The starting design was an antibody Fv modelled against a SpoIIAA-like protein from Alteromonadaceae, or possibly one domain of it.

Target sequence: MNSILASYKISLGTLNALTHDIAEVIADEGIEIDLDMVHEYHQCLKQHFTSPCSVLVNKKNTYTYTFDAQLTIGTSEQIKSLAIVTYNHATEITAKNLANFPRTKSWDTQFFTDRQSAIDWLIQRQSQAD

Starting design: VH: EVQLQQSGPELVKPGASVKMSCKASGYNFTDYFMHWVKQKPGQGLEWIGYIDPEDGYTKYNEKFKGKATLTSDKSSSTAYMELSSLTSEDSAVYYCARFNFEFYWGQGTLVTVSA VL: DIVMTQSPATLSVTPGDRVSLSCRASQSISNLLHWYRQKSHESPRLLIKYASILESGIPSRFSGSGSGSDFTLSINSVEPEDVGVYYCQNDLSSILTFGSGTKLEIK

This is the structural model for those sequences.
Amino acid sequence: MNSILASYKISLGTLNALTHDIAEVIADEGIEIDLDMVHEYHQCLKQHFTSPCSVLVNKKNTYTYTFDAQLTIGTSEQIKSLAIVTYNHATEITAKNLANFPRTKSWDTQFFTDRQSAIDWLIQRQSQAD
Amino acid sequence: EVQLQQSGPELVKPGASVKMSCKASGYNFTDYFMHWVKQKPGQGLEWIGYIDPEDGYTKYNEKFKGKATLTSDKSSSTAYMELSSLTSEDSAVYYCARFNFEFYWGQGTLVTVSA
Amino acid sequence: DIVMTQSPATLSVTPGDRVSLSCRASQSISNLLHWYRQKSHESPRLLIKYASILESGIPSRFSGSGSGSDFTLSINSVEPEDVGVYYCQNDLSSILTFGSGTKLEIK
């Protein structure tokens, strides 16, 4: 997966189309993600991707969430699997602790430290029948 | 296979309202937005708006706010558009469409507004 | 809103001609541009998506190029069945916009 089919600029950052059903989200450095931004992000997924889709959460930047955004982001029923890519140990620990929060569905989430490995996993997950 | 089947042509009087339908098949109706597009005779395409059949959320082109109302019915996999306060400017073919990476159009509904 | 400008408005050609249709956006839309052909009394049909990706089932004589604000649809050797109106569509903004169209005619 060496190219991006399309790139959408949204208020929380950038949403890249890797395939018709695999997205990459990259939040902007220093942003506080609020509920309106989450709704825009989920609608961008529904607007431009086939269902179900999977998402690579590329945590290359540092950002925070409002409380209600934290509870809501990633809960779209369109999303099949999440691959979370982190680039340092502290971010990995924080991301895993957040993903284990009682309202997170962890069975469709996998963590990676390598972007290409995450993409390969998502391609495999999208090809598998439920 | 994906199909969008629209209701038949409408001949209506100025000032009236008309409601047309778009029945979806071949996919899970609530998984995708349904868009609506206007085309006046011999003219180009104009986006009206979309509805999310999952929860009823709508987004409209500002030009069509107050003119068009988009609704849907999950149980029949059918999207609807109602046009109010009809004038001759509303005479057009109206398309429903699904615009994701895959693009599907209905066959169009002709609305003719005639005194 | 992003305005999509198409040129020429009408293009009269002989079968076998190579033609190019222009679409310009009022601001950069990256590659978020789609091309349709609409034959008389039919729904629009997608030809090219994301500026250059040929839709399945569309003949290879069609191709698309461009990025940013200037886009071109090319038909290598026009056939009589290619008569119709060609529209470009911007897919960047929260409001989808179409170009005014280029009518392709056979002389």

Residues are numbered sequentially along each chain, without an antibody numbering scheme. The heavy chain lay over a target helix bearing Gln43, Lys46, Gln47 and His48, and over the following loop, Phe49 to Ser51. Its CDR-H3 also reached target Leu5 and His20, while the light chain met the target strand from Leu5 to Tyr8. All structures and outcomes here were computed, and none was measured in an experiment.

## Light-chain L32P

Light-chain Leu32, in CDR-L1, rested against Ala6 and Tyr8 of the target strand. With proline in its place, predicted affinity was higher, and this variant became the baseline, the design on which further edits were made and judged.

Proline kept only the contact with target Tyr8, and light-chain Asn31 lost its hydrogen bond to the target Leu5 backbone. In exchange, light-chain Asp91 settled against target His48, and light-chain Leu92 against target Tyr8. The compact, rigid ring may have let CDR-L3 approach more closely.

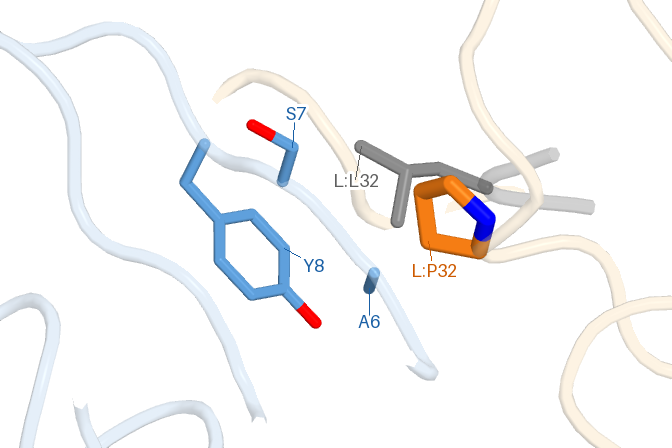
Light-chain L32P beside target Ala6, Ser7 and Tyr8, with the old side chain in gray, the new one in orange and target residues in blue. Only one of the repeated predictions is pictured each time, with dashes for its possible hydrogen bonds; the description keeps to bonds found in a majority of the models.

## Heavy-chain D52F

In CDR-H2, heavy-chain Asp52 lay against target Lys46 and formed a salt bridge with it. The phenylalanine variant ranked far worse than the baseline and was dropped. It yielded no reliable model of the complex, so its contacts were unknown. A bulky, uncharged ring would probably deprive the lysine of its charge partner and might crowd it too.

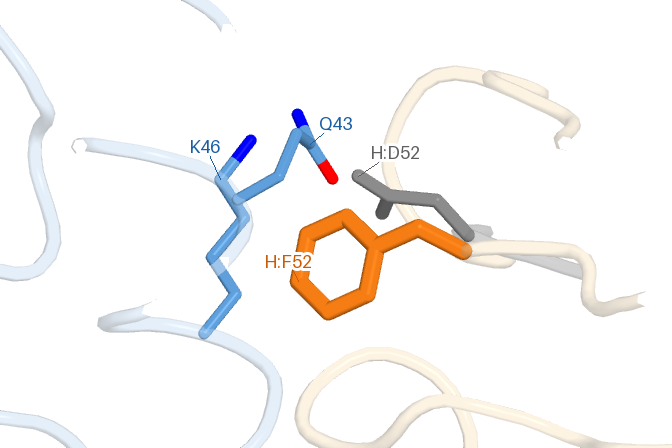
Heavy-chain D52F with target Gln43 and Lys46.

## Light-chain S94G

This edit removed the side chain of light-chain Ser94, a CDR-L3 residue that only grazed target Gln47. It was computed to be unfavorable, and serine stayed.

Glycine made similarly faint contact, and light-chain Asp91 actually gained hydrogen bonds to target Gln47 and His48, so the contacts did not explain the loss. One possibility is that glycine loosened the loop, making its bound shape more costly to adopt.

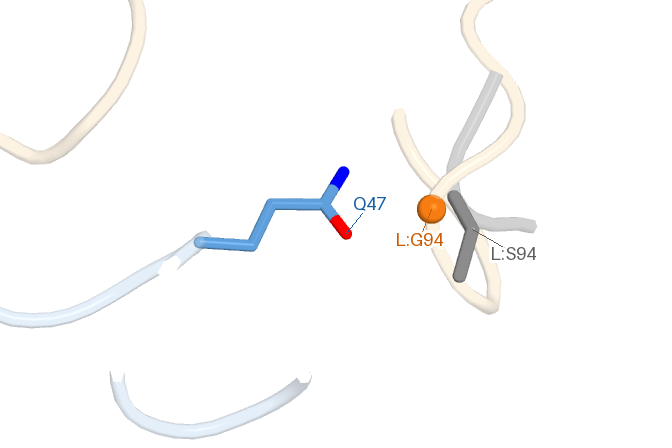
Light-chain S94G near target Gln47.

## Heavy-chain Y32Q

Heavy-chain Tyr32, in CDR-H1, leaned on target Thr50 and hydrogen-bonded to the backbone of target Ser51. Changing it to glutamine brought a large predicted loss, leaving the baseline as it was.

The variant could not be placed on the target with confidence. Glutamine can form hydrogen bonds, but it likely could not replace a broad ring that both provides packing surface and holds a hydroxyl in position.

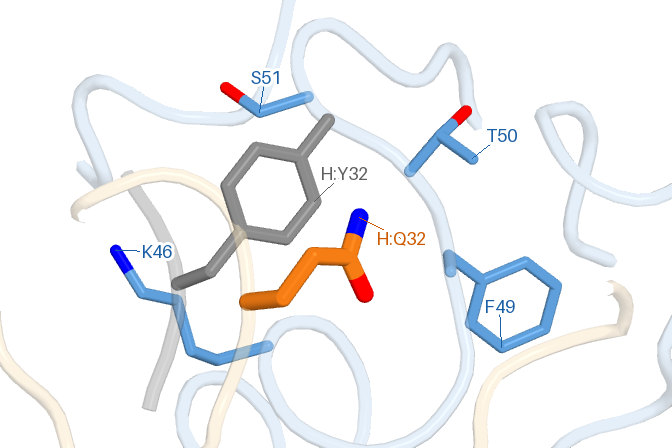
Heavy-chain Y32Q with target Lys46, Phe49, Thr50 and Ser51.

## Heavy-chain D52S

Heavy-chain Asp52, the salt-bridge partner of target Lys46, was next changed to serine. Predicted affinity was much lower, and aspartate was retained.

The modelled arrangement was again too uncertain to read. Since a small polar residue and a large hydrophobic one both fared badly, crowding alone was an unlikely explanation. The simpler inference was that this position needed its negative charge.

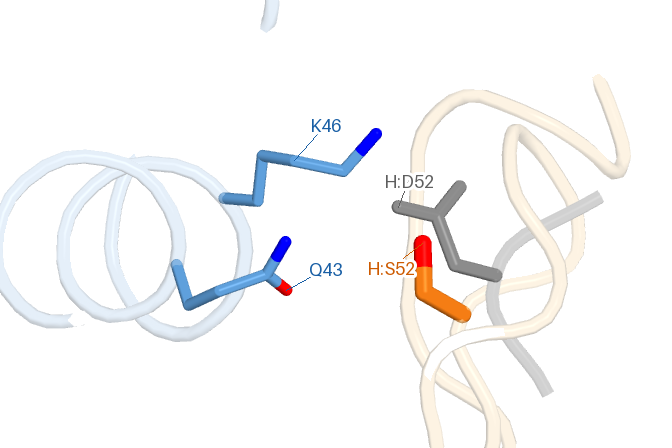
Heavy-chain D52S with target Gln43 and Lys46.

## Light-chain Y50K

In the baseline, light-chain Tyr50 of CDR-L2 covered target Leu5 and Ala6. Lysine here was computed to be strongly unfavorable and was not kept.

No dependable binding geometry emerged. Leucine and alanine offer a nonpolar surface suited to an aromatic ring, and a flexible, charged side chain would probably cover it poorly while paying to shed its water.

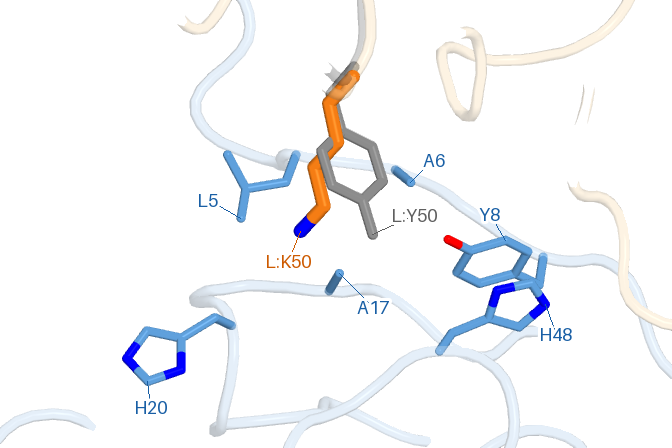
Light-chain Y50K, laid onto the earlier design's pose, with target residues including Leu5, Ala6, Tyr8 and His20.

## Light-chain L92Q

Light-chain Leu92, in CDR-L3, had come into contact with target Tyr8 after light-chain L32P. The variant with glutamine at position 92 ranked better and became the baseline, now light-chain L32P/L92Q.

Glutamine gave up that packing for a hydrogen bond to the target Ser7 backbone, and the backbone of neighboring light-chain Ser93 gained one to target Gln47. Exposed backbone groups on a strand are natural partners for an amide, which may be why glutamine suited this spot better than leucine.

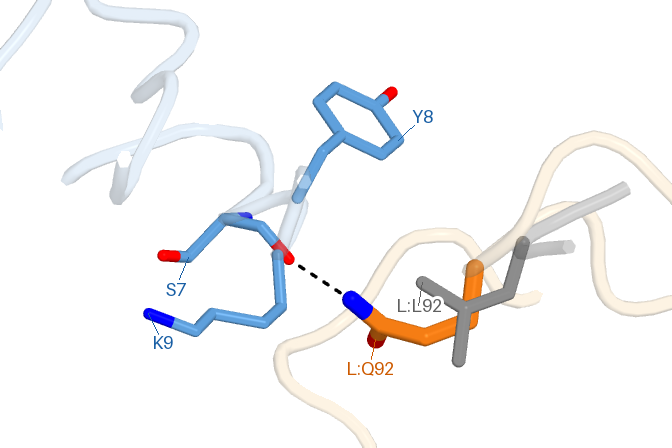
Light-chain L92Q alongside target Ser7, Tyr8 and Lys9.

## Heavy-chain N100H

Heavy-chain Asn100, in CDR-H3, touched target His48 and hydrogen-bonded to the target Phe49 backbone. Histidine produced a large predicted loss, so asparagine remained.

The ring preserved both interactions and added packing against target Phe49 and Thr50, while light-chain Asn31 regained its bond to target Leu5. However, heavy-chain Tyr32 lost its hold on target Thr50 and Ser51. The larger side chain may have made its new contacts by displacing more valuable ones.

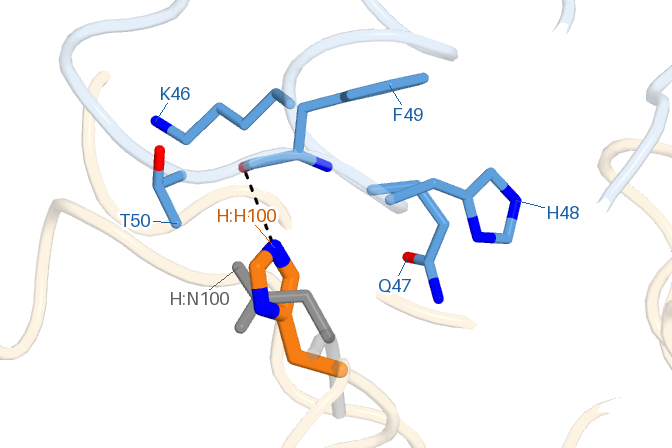
Heavy-chain N100H with the target stretch from Lys46 to Thr50.

## Heavy-chain F101W

The next CDR-H3 residue, heavy-chain Phe101, sat against target Leu5 and His20. Enlarging it to tryptophan was computed to be favorable, and the edit joined light-chain L32P/L92Q in the baseline.

Tryptophan held both contacts and also reached target Thr50, and the backbone of light-chain Asp91 gained a hydrogen bond to target His48. The wider indole ring probably filled the space between the target's strand and loop more completely.

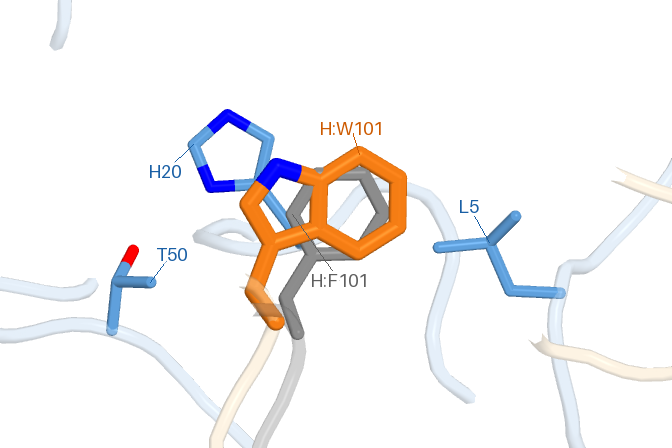
Heavy-chain F101W among target Leu5, His20 and Thr50.

## Heavy-chain F99G

Heavy-chain Phe99, also in CDR-H3, made only glancing contact with target Gln47. With glycine there, the design ranked far worse, and the edit was discarded.

Glycine had no consistent target contact, and its surroundings shifted. Heavy-chain Asn100 lost hydrogen bonds that it made in this baseline to the backbone of target Lys46 and Gln47, and heavy-chain Tyr32 came off target Thr50. New contacts elsewhere with target Gln47 and His48 did not compensate. The phenylalanine likely braced the loop, showing how a residue can matter through its neighbors.

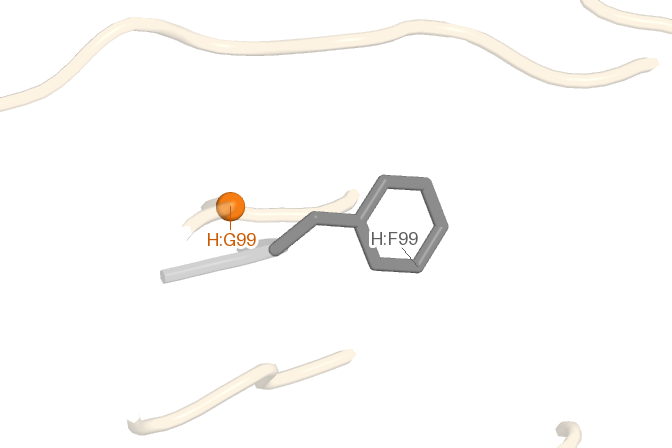
Heavy-chain F99G, with no target residue near enough to be drawn.

## Heavy-chain D31E

Heavy-chain Asp31, in CDR-H1, rested on target Ser51. Lengthening it to glutamate left predicted affinity essentially unchanged, and the baseline kept aspartate. Glutamate carried the same charge and touched the same residue, suggesting that there was room for its extra length but little to gain from it.

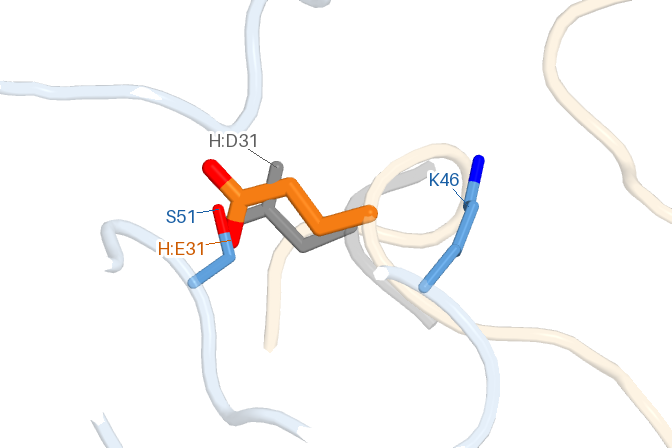
Heavy-chain D31E near target Lys46 and Ser51.

## Heavy-chain W101S

This edit put serine in place of heavy-chain Trp101, which spanned target Leu5, His20 and Thr50. Predicted affinity was far lower, and tryptophan stayed.

Serine reached only target His20. The backbone hydrogen bonds from light-chain Asp91 and Ser93 to the target also disappeared, although the heavy chain gained contacts with target Gln47 and Phe49. Together with the phenylalanine comparison, this suggested that the site rewarded a large aromatic surface.

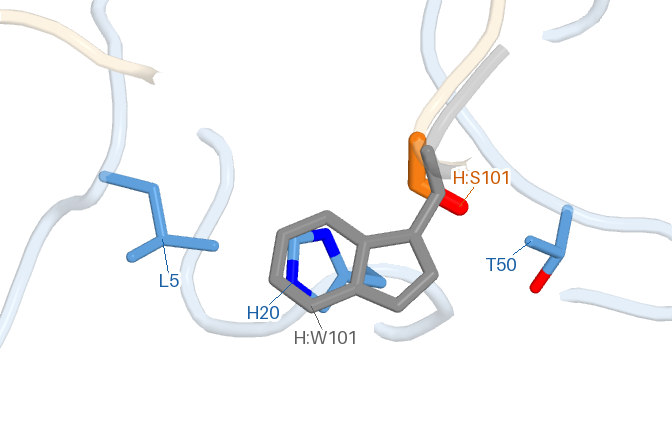
Heavy-chain W101S among target Leu5, His20 and Thr50.

## Heavy-chain F33E

Heavy-chain Phe33, in CDR-H1, lay across Gln43, Lys46 and Gln47 of the target helix. The glutamate variant ranked worse and was set aside.

Glutamate hydrogen-bonded to target Gln43 and touched Gln47, but lost contact with target Lys46 despite their opposite charges. Heavy-chain Tyr57 and light-chain Asp91 and Ser93 also lost interactions with the helix. Long polar side chains have nonpolar stems, and the phenyl ring probably covered these better than a carboxylate could.

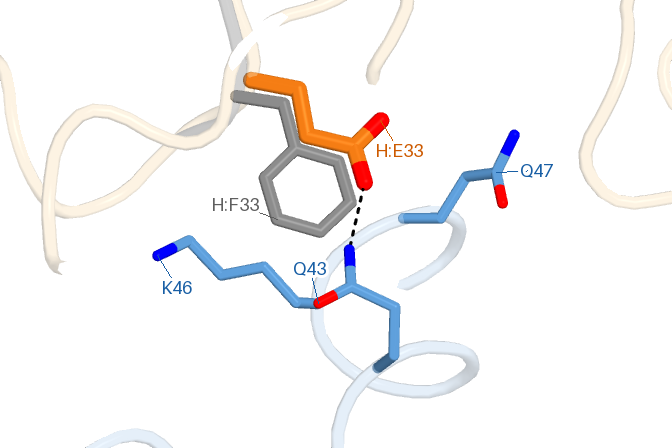
Heavy-chain F33E facing target Gln43, Lys46 and Gln47.

## Heavy-chain Y32N

Asparagine was tried at heavy-chain Tyr32, which still engaged target Thr50 and the Ser51 backbone. The result was a predicted loss, and the baseline stood.

The shorter residue lost both interactions and merely brushed target Lys46. Heavy-chain Glu54 gained a salt bridge to that lysine, but contacts elsewhere with target Gln43, Gln47 and His48 were lost. As with glutamine, an amide seemed unable to supply tyrosine's reach and packing surface.

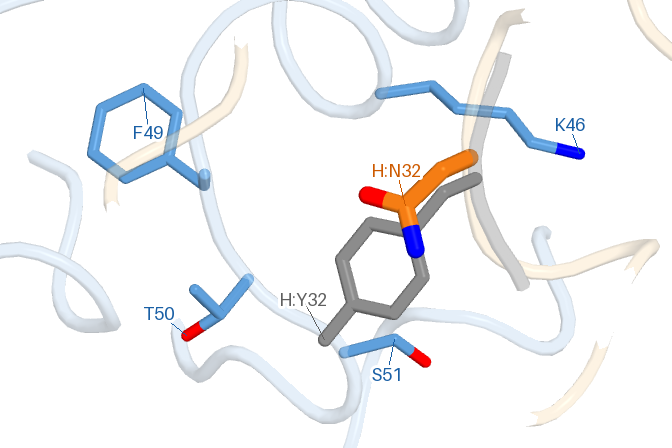
Heavy-chain Y32N with target Lys46, Phe49, Thr50 and Ser51.

## Heavy-chain F33R

Here arginine replaced heavy-chain Phe33 over target Gln43, Lys46 and Gln47. The edit was computed to be highly unfavorable and was not carried forward.

Arginine hydrogen-bonded to both glutamines but no longer touched the lysine. New polar contacts formed elsewhere, while heavy-chain Tyr57 lost its packing against the helix, and light-chain Pro32 and Tyr50 lost some against the strand. A positive charge near target Lys46 may have shifted the Fv, at a cost the added bonds could not repay.

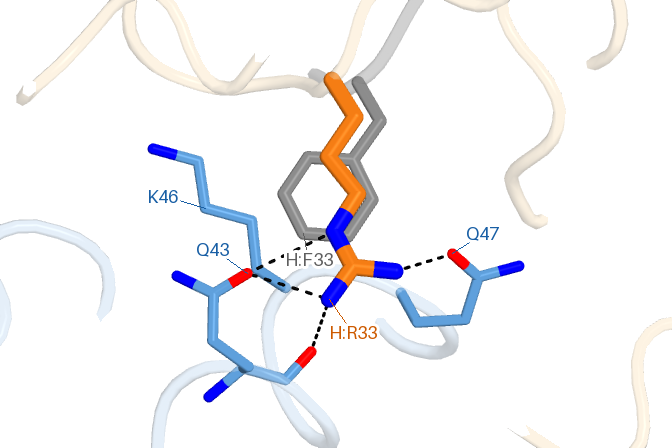
Heavy-chain F33R facing target Gln43, Lys46 and Gln47.

## Heavy-chain F33L

This variant exchanged heavy-chain Phe33, on the same patch of target helix, for leucine. Its predicted affinity was lower, so phenylalanine was kept.

Leucine still touched target Gln43, Lys46 and Gln47, and other heavy-chain residues gained contacts with target Gln47 and Ser51. Across the interface, however, light-chain Ser30 let go of target Ser7, and light-chain Pro32 of target Ala6. Hydrophobic character alone seemed insufficient: the ring's size and flatness may have helped seat both chains at once.

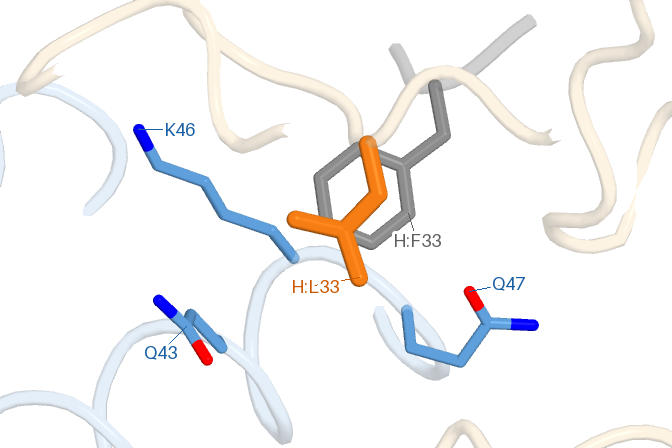
Heavy-chain F33L facing target Gln43, Lys46 and Gln47.

## The final design and what the target wants

The best design combined light-chain L32P/L92Q with heavy-chain F101W. It ranked far better than the start, and its interface was predicted with confidence.

Final design: VH: EVQLQQSGPELVKPGASVKMSCKASGYNFTDYFMHWVKQKPGQGLEWIGYIDPEDGYTKYNEKFKGKATLTSDKSSSTAYMELSSLTSEDSAVYYCARFNWEFYWGQGTLVTVSA VL: DIVMTQSPATLSVTPGDRVSLSCRASQSISNPLHWYRQKSHESPRLLIKYASILESGIPSRFSGSGSGSDFTLSINSVEPEDVGVYYCQNDQSSILTFGSGTKLEIK

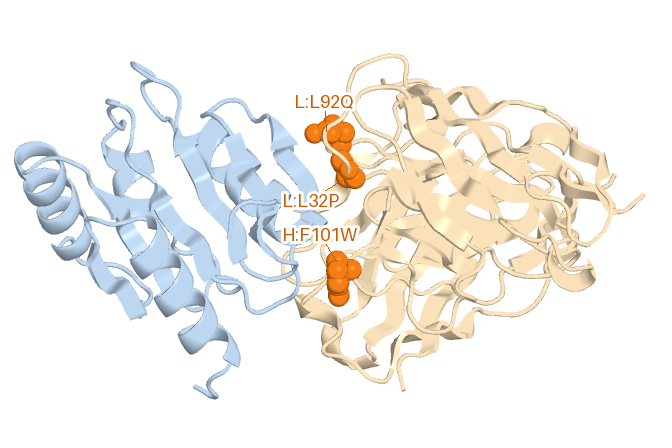
The whole final complex, with the target in pale blue, the binder in pale orange and the side chains that differ from the start as orange spheres.

On the target helix, the predictions favored aspartate at heavy-chain 52 to pair with target Lys46, and phenylalanine at heavy-chain 33 to cover that lysine and the nearby glutamines. At the following loop, they favored heavy-chain Tyr32 against target Thr50 and Ser51, and the small amide of heavy-chain Asn100 to bond with the target backbone. A large aromatic at heavy-chain 101 bridged target Leu5, His20 and Thr50, with heavy-chain Phe99 probably supporting CDR-H3.

Along the target strand, the predictions favored compact light-chain Pro32, aromatic light-chain Tyr50 over target Leu5 and Ala6, and the amide of light-chain Gln92 at the target Ser7 backbone. Heavy-chain 31 accepted either acidic residue. The computed results argued against removing the charge at heavy-chain 52, exchanging interface aromatics for smaller or charged residues, placing a bulkier ring at heavy-chain 100, or introducing glycine at heavy-chain 99 or light-chain 94, even where such edits created new contacts.